A surface that sets acidic side chains right beside aromatic ones asks two things of a binder: polar partners for carboxylates that lose their water, and nonpolar surface for the rings. That is the problem posed by this site on a CdiI immunity protein domain-containing protein from Paracoccus onubensis, and the binder facing it is a nanobody. Every structure and binding effect described here comes from prediction, not measurement.

Target sequence: MEGVLILSTDTKTVLSFWDANAYYPEDAFDYVRCLRESEVIILQKEIQALMQADDMTRIISRLTGFQFKSAENTRSFLKALKGHLFSAQPVPEIAEYL

Starting nanobody: EVQLQASGGGLVQAGGSLRLSCAASGSIDKILRMAWYRQSPGKERELVAKSGSSGNSVADSVKGRFTISNDAAKNTVDLQMNSLKPEDTAVYYCNAILVRRYGDSLVLEKVWGQGTQVTVSS

Backbone model:
Amino acid sequence: MEGVLILSTDTKTVLSFWDANAYYPEDAFDYVRCLRESEVIILQKEIQALMQADDMTRIISRLTGFQFKSAENTRSFLKALKGHLFSAQPVPEIAEYL
Amino acid sequence: EVQLQASGGGLVQAGGSLRLSCAASGSIDKILRMAWYRQSPGKERELVAKSGSSGNSVADSVKGRFTISNDAAKNTVDLQMNSLKPEDTAVYYCNAILVRRYGDSLVLEKVWGQGTQVTVSS
């Protein structure tokens, strides 16, 4: 039985920081610091699930407002996003992944 | 409810300096970041500077002349404007992005101040 990937509001909000009409990517880390520990765990699990989702590219393109051309590029962006949010890596430049 | 009160505007000659201050008051859980925008007549509102826990930045058009600083204990953000030019003439607006928790939901809210006029004469 196939399920539809349903994202929490926090995951959608984090990805929306790359939407140039809405926010600045640098603010996503500060948002994550406002989350409860349990909410951070959910966010991490959902980003990992997104990296495995068949429609990942469409979902991420819609939430960020950018058009990703391939699953490989989209997954690389999500890996960089995880590194930024949870491992103190630099904020990803989304244009490098389109 | 949260209110932003901006102050410090006025008339100044080119080359002069002004310091704008913005204070947030009310029922505040967390401020994600505070910012200054400006708008000249007939133009779109533009970001001038922002300050948050991830750092401070200013727009390219004011780099080297404007500095933003904050005092988290007082929920204030100041914009120091040096070497002012006539093109800096605008209404300056303070803006904040708040993080609010409603039960199990975390929500972003944008708040705007009423604006303060800055006029730079040649």

Residues are numbered sequentially along each chain, not by an antibody scheme. The target's helices present Phe17, Tyr31 and Cys34 alongside the acidic Glu26, Asp27, Asp30 and Glu39, while its loops supply Tyr24, Leu35 and Arg36. The nanobody meets the acids mostly with CDR1 and CDR2, and lays CDR3 across the nonpolar residues. Each candidate carries replacements in the nanobody and is compared with the baseline, the best design so far.

Applied to the starting binder, R101W in CDR3 is predicted to be highly detrimental to binding. Arg101 forms a salt bridge with the target's Glu39 and packs on its Arg36, despite their like charges. With tryptophan, no reliable bound arrangement emerges, plausibly because a neutral ring cannot stand in for the charge pair.

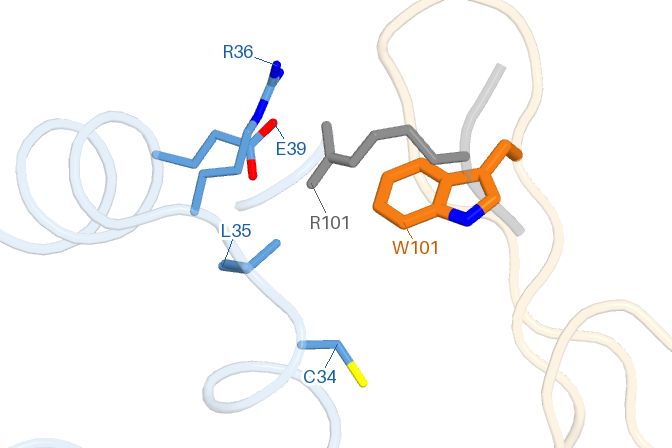
R101W beside the target's Cys34, Leu35, Arg36 and Glu39, with the old side chain gray, the new one orange and target residues blue. The close-ups each come from a single predicted structure, whose polar contacts are dashed; the text counts only contacts that most of the models share.

The CDR3 pair G103Y and D104G seems, in the model, inconsequential for binding. Gly103 only grazes the target's Arg36, and tyrosine finds no lasting partner. Asp104 gives up its salt bridge to that arginine, but the new glycine hydrogen-bonds to it through the backbone, which may compensate. The baseline stays.

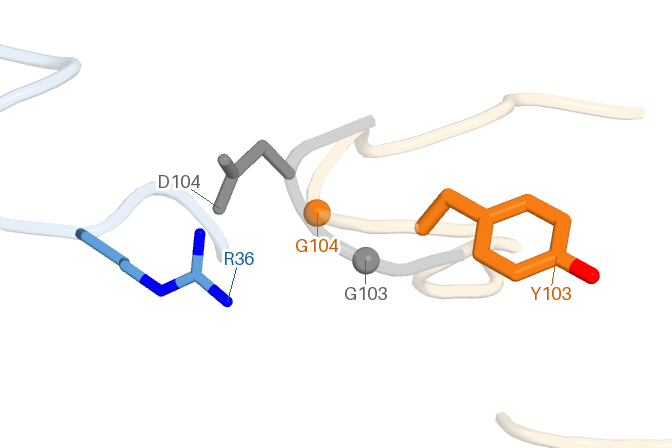
G103Y and D104G near the target's Arg36.

With S105G, also in CDR3, the predicted hold on the target is neither tighter nor looser. Neither serine nor glycine makes a steady contact here, so the replacement has little to disturb, and it is not kept.

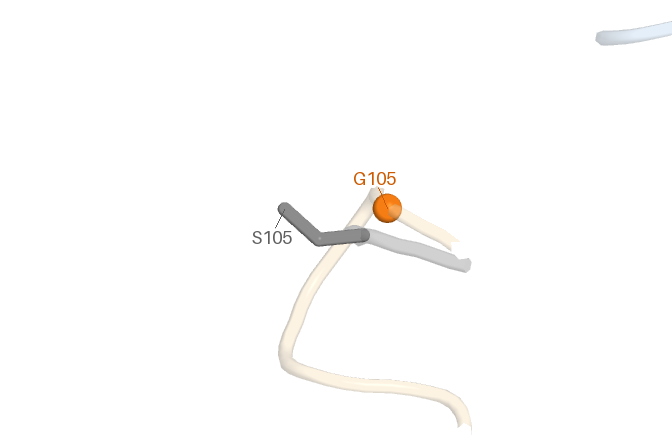
S105G, with no target residue close enough to draw.

Together, S53K in CDR2 and R101L leave the modelled hold looser than the baseline's. Ser53 hydrogen-bonds to the target's Asp30, and Arg101 pairs with its Glu39. Both side chains are gone and the complex becomes uncertain, so either replacement could be responsible.

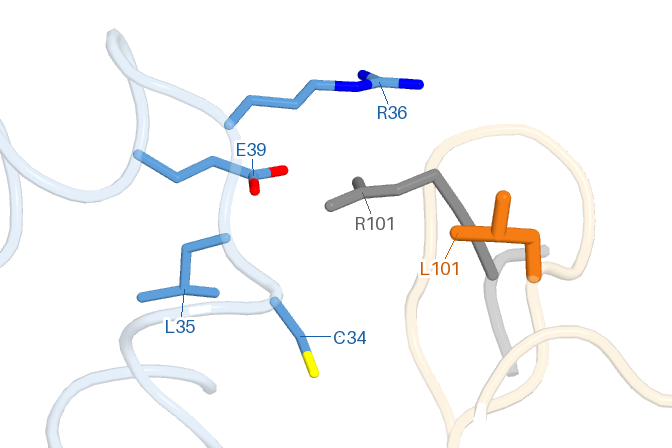
R101L, laid onto the baseline pose, near the target's Cys34, Leu35, Arg36 and Glu39.

For the candidate combining S54E in CDR2 with L106E in CDR3, predicted affinity falls sharply. Ser54 hydrogen-bonds to the target's Asp30 and the backbone of its Glu26, while Leu106 rests on its Tyr31, Cys34 and Leu35. No convincing complex remains. One new carboxylate would face acids and the other a nonpolar patch, so both are suspect.

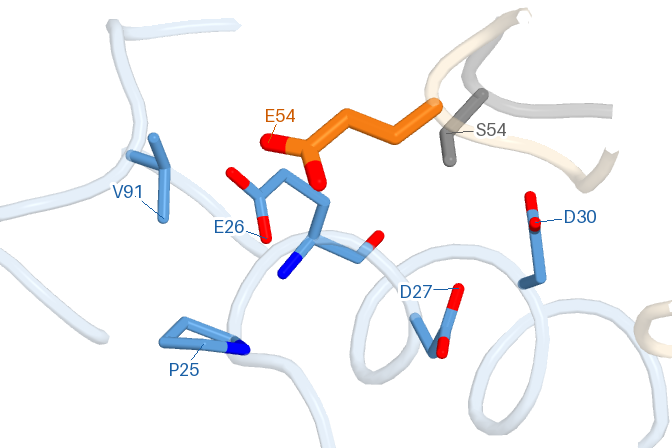
S54E, laid onto the baseline pose, near the target's Glu26, Asp27 and Asp30.

L108F in CDR3 is expected to be detrimental to binding. Leu108 sits against the target's Thr13, Phe17, Tyr23 and Tyr31. Aromatic neighbors might seem to invite another ring, but phenylalanine yields no dependable pose, suggesting that space is limited.

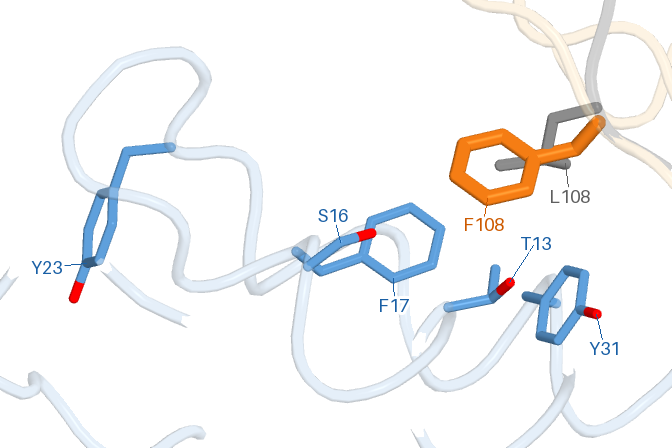
L108F among the target's Thr13, Phe17, Tyr23 and Tyr31.

Placed in the baseline, L32V in CDR1 appears to make little difference to predicted binding. Leu32 packs on the target's Phe17, Asp30 and Tyr31, and the shorter valine keeps the latter two. The binder's Ile97 now reaches Phe17, perhaps covering the gap. Leucine stays.

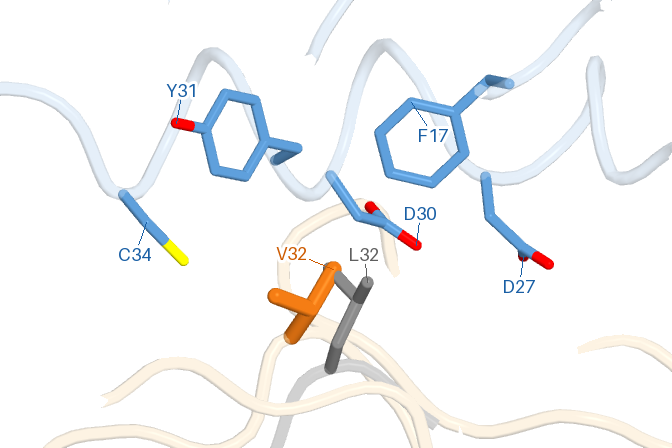
L32V near the target's Phe17, Asp30 and Tyr31.

The CDR3 replacement V99W makes the computed hold much looser. Val99 packs on the target's Cys34, and with tryptophan the model cannot settle on a bound position. An indole is probably too large for a spot that valine fills.

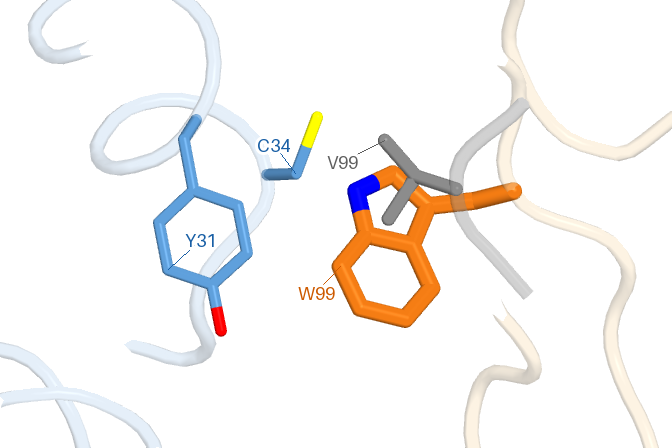
V99W, laid onto the baseline pose, beside the target's Tyr31 and Cys34.

R101P with D104S leaves the predicted grip weaker than the baseline's. The original residues form salt bridges to the target's Glu39 and Arg36, respectively. This candidate removes both charges, adds a proline that constrains the loop, and has no trustworthy pose; those effects cannot be separated.

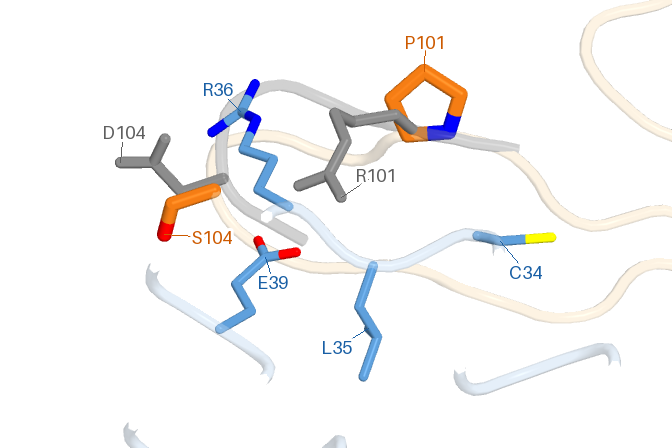
R101P and D104S, laid onto the baseline pose, near the target's Arg36 and Glu39.

The L106F candidate's computed affinity decreases. Leu106's packing on the target's Tyr31, Cys34 and Leu35 gives way to an uncertain complex. Phenylalanine is also hydrophobic, so the patch seems to care about shape as well as greasiness.

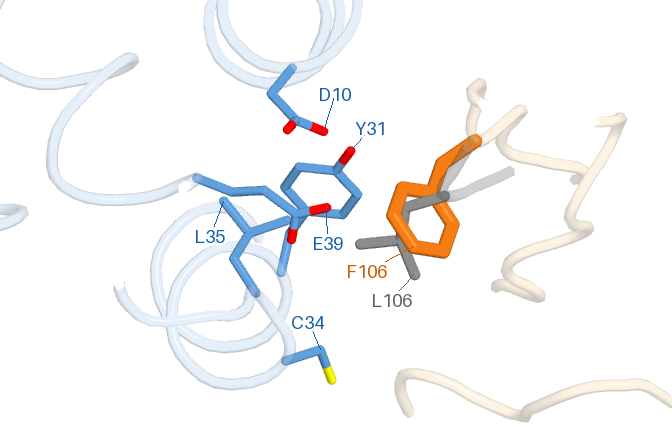
L106F against the target's Tyr31, Cys34 and Leu35.

L32T is predicted to harm binding. The packing of Leu32 on the target's Phe17, Asp30 and Tyr31 has no reliable counterpart in this candidate. Threonine is about the size of the tolerated valine, which points to its hydroxyl as the likely problem beside those rings.

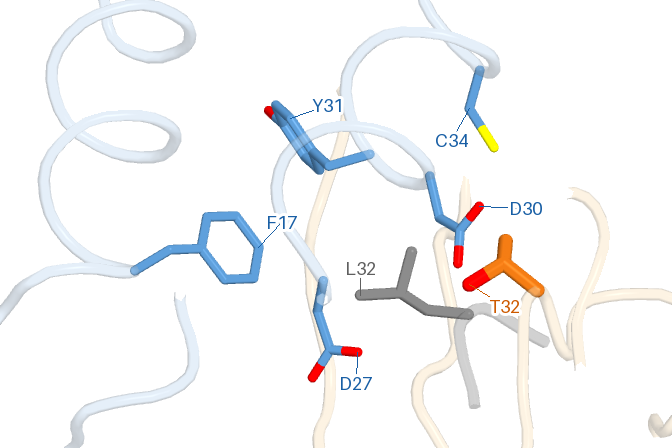
L32T near the target's Phe17, Asp30 and Tyr31.

R101Q, when placed in the baseline, looks unfavorable to binding in the model. Glutamine is long and polar but cannot reproduce Arg101's salt bridge to the target's Glu39, and the pose becomes doubtful. Alongside the tryptophan result, this suggests that the positive charge matters.

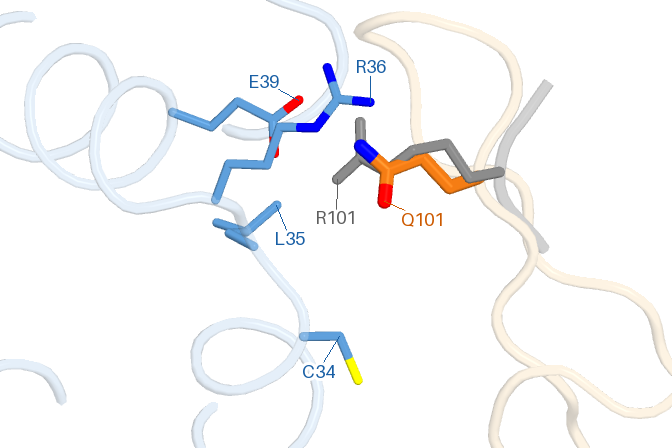
R101Q, laid onto the baseline pose, near the target's Arg36 and Glu39.

With R33Y in CDR1 and R101D, the expected hold is far looser. The binder's Arg33 and Arg101 pair with the target's Asp27 and Glu39, and without them no credible complex appears. Aspartate might have suited the target's Arg36, but it would also face Glu39. How much each replacement costs is unresolved.

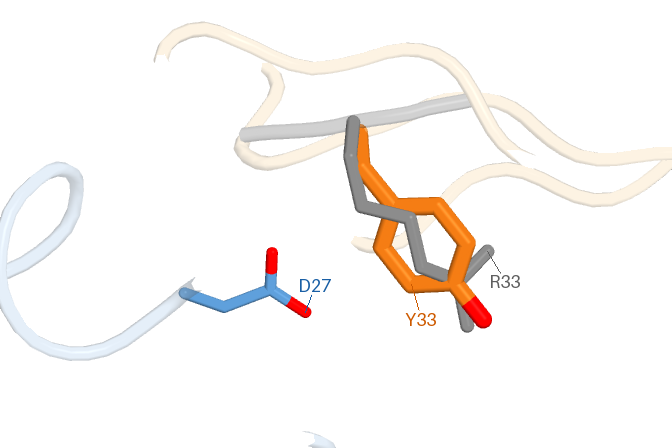
R33Y, laid onto the baseline pose, beside the target's Asp27.

On its own, D104G leaves the predicted hold about as it was. The salt bridge to the target's Arg36 disappears, and glycine merely brushes its Glu39. That bridge therefore seems dispensable, though the baseline keeps Asp104.

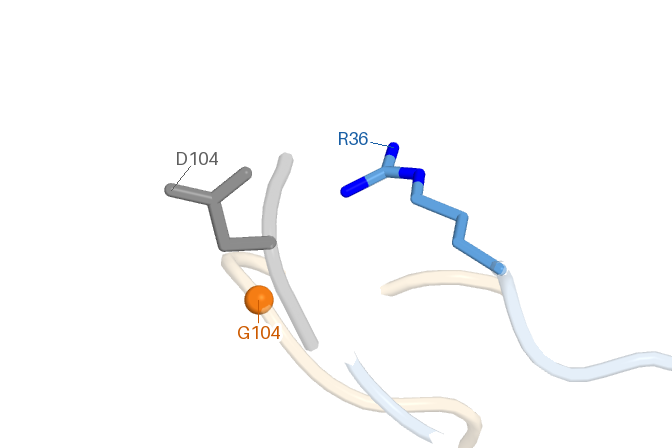
D104G near the target's Arg36.

The L108A candidate's predicted affinity increases. Alanine keeps leucine's contacts with the target's Phe17 and Tyr31 but lets go of Thr13 and Tyr23. Elsewhere, the backbone of the binder's Leu106 gains a hydrogen bond to the target's Asp10, and Ser105 reaches its Thr9, although some contacts are lost, including the salt bridge from the binder's Lys50 to Glu26. A smaller side chain may let CDR3 settle more comfortably. This becomes the baseline.

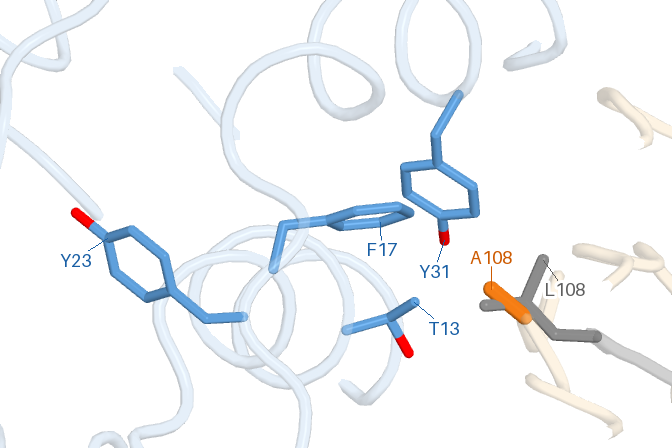
L108A among the target's Thr13, Phe17, Tyr23 and Tyr31.

Applied to this new baseline, S57T in CDR2 with D104S is predicted to be strongly detrimental. Ser57 has no steady target contact, Asp104 pairs with the target's Arg36, and the candidate has no well-defined pose. Since glycine was tolerated at 104 earlier, the contacts do not explain so large a loss.

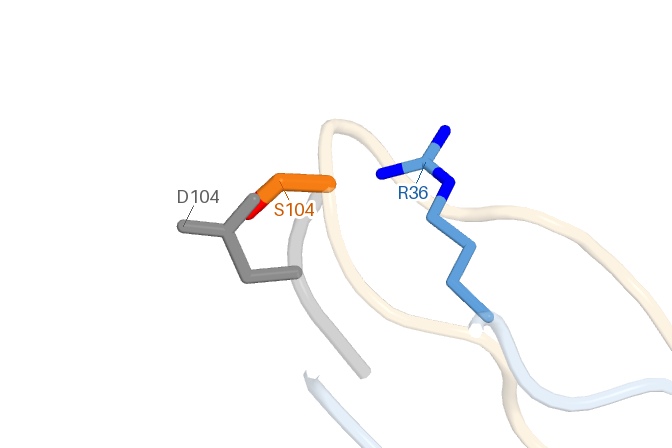
D104S near the target's Arg36.

G52R in CDR2 appears favorable to modelled binding. Glycine makes no lasting contact, whereas arginine forms a salt bridge with the target's Asp27 and hydrogen-bonds to the backbone of its Glu26. The binder's Lys50 also regains its salt bridge to Glu26. A long cation seems well matched to this acidic stretch, and G52R joins L108A in the baseline.

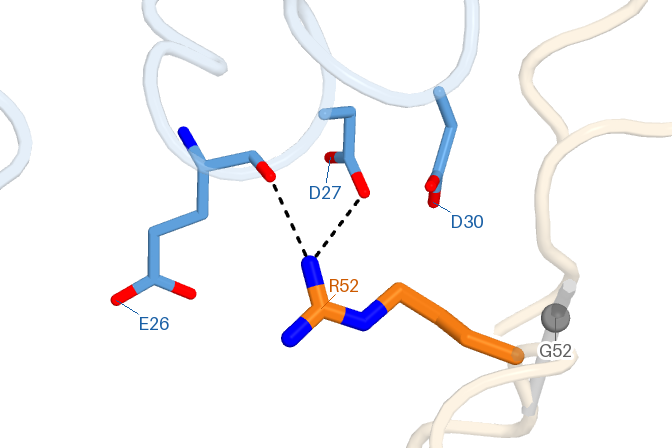
G52R facing the target's Glu26, Asp27 and Asp30.

With G103D and A108Y, the predicted hold is much looser. Position 103 only skims the target's Arg36, before and after. Tyr108 touches more than alanine does, adding the target's Thr13 and Phe17 to Tyr31, but the binder's Leu106 loses its backbone hydrogen bonds to Asp10 and Tyr31. The ring may prop the loop away, consistent with L108F, although G103D could contribute.

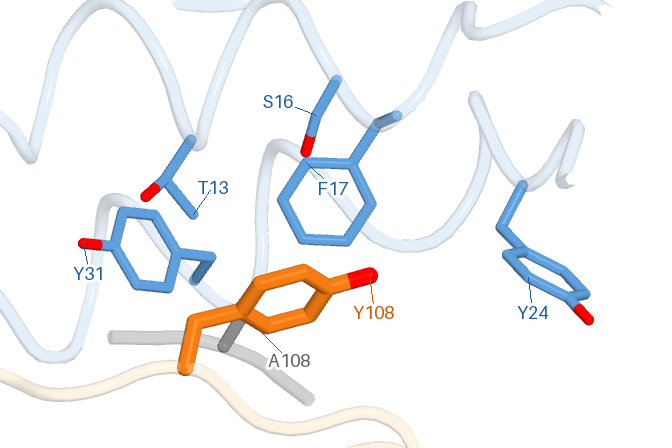
A108Y among the target's Thr13, Phe17, Tyr24 and Tyr31.

I97V and S105G, both in CDR3, leave the computed hold much tighter than the baseline's. Valine keeps isoleucine's packing on the target's Phe17, Tyr24 and Asp27. Ser105 rests on the target's Thr9, while glycine just grazes Thr9 and Asp10, and the binder's Arg101 and Asp104 lose their packing and salt bridge, respectively, with the target's Arg36. These contacts do not explain the gain. S105G was neutral earlier, but in a different baseline, so neither replacement can take sole credit. Both are kept.

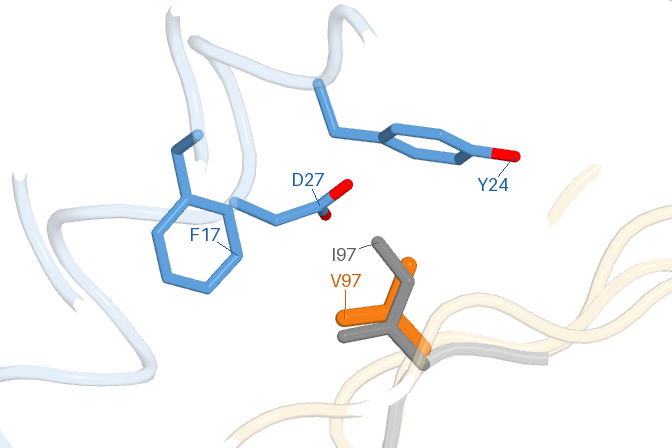
I97V against the target's Phe17, Tyr24 and Asp27.

The best design overall carries G52R, I97V, S105G and L108A. It has a confidently modelled interface and is predicted to bind far better than the starting nanobody.

Final sequence: EVQLQASGGGLVQAGGSLRLSCAASGSIDKILRMAWYRQSPGKERELVAKSRSSGNSVADSVKGRFTISNDAAKNTVDLQMNSLKPEDTAVYYCNAVLVRRYGDGLVAEKVWGQGTQVTVSS

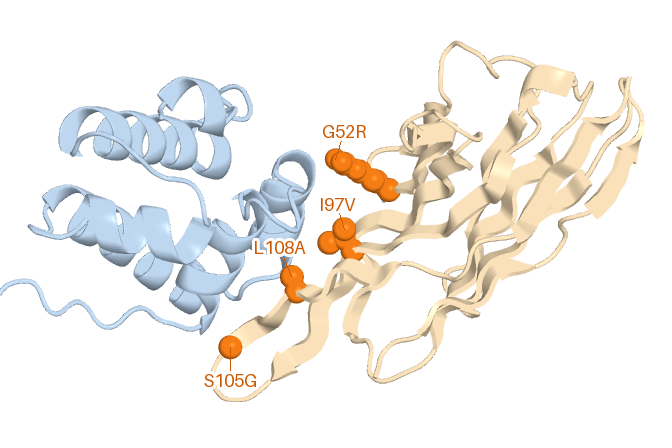
The final complex, with the target pale blue, the binder pale orange and side chains that differ from the start as orange spheres.

The predictions favor a binder that meets this target's acids with positive charge. The binder's Arg33, Lys50 and Arg52 engage the target's Glu26 and Asp27, and Arg101 pairs with its Glu39. Every candidate that replaces Arg101 fares worse, whereas the binder's salt bridge to Arg36 appears optional.

Against the target's Phe17, Tyr24, Tyr31, Cys34 and Leu35, the predictions favor compact aliphatic side chains: leucine or valine at binder position 32, valine at 97 and 99, leucine at 106 and alanine at 108. The backbone of Leu106 adds hydrogen bonds to the target's Asp10 and Tyr31, and the binder's Asn95 and Lys110 also lie against Tyr24. They argue against bulky rings at 99, 106 and 108, a hydroxyl at 32 and, less certainly, new carboxylates facing the acids or the nonpolar patch. On this surface, leaving CDR3 room to fit seems to count for more than adding contacts.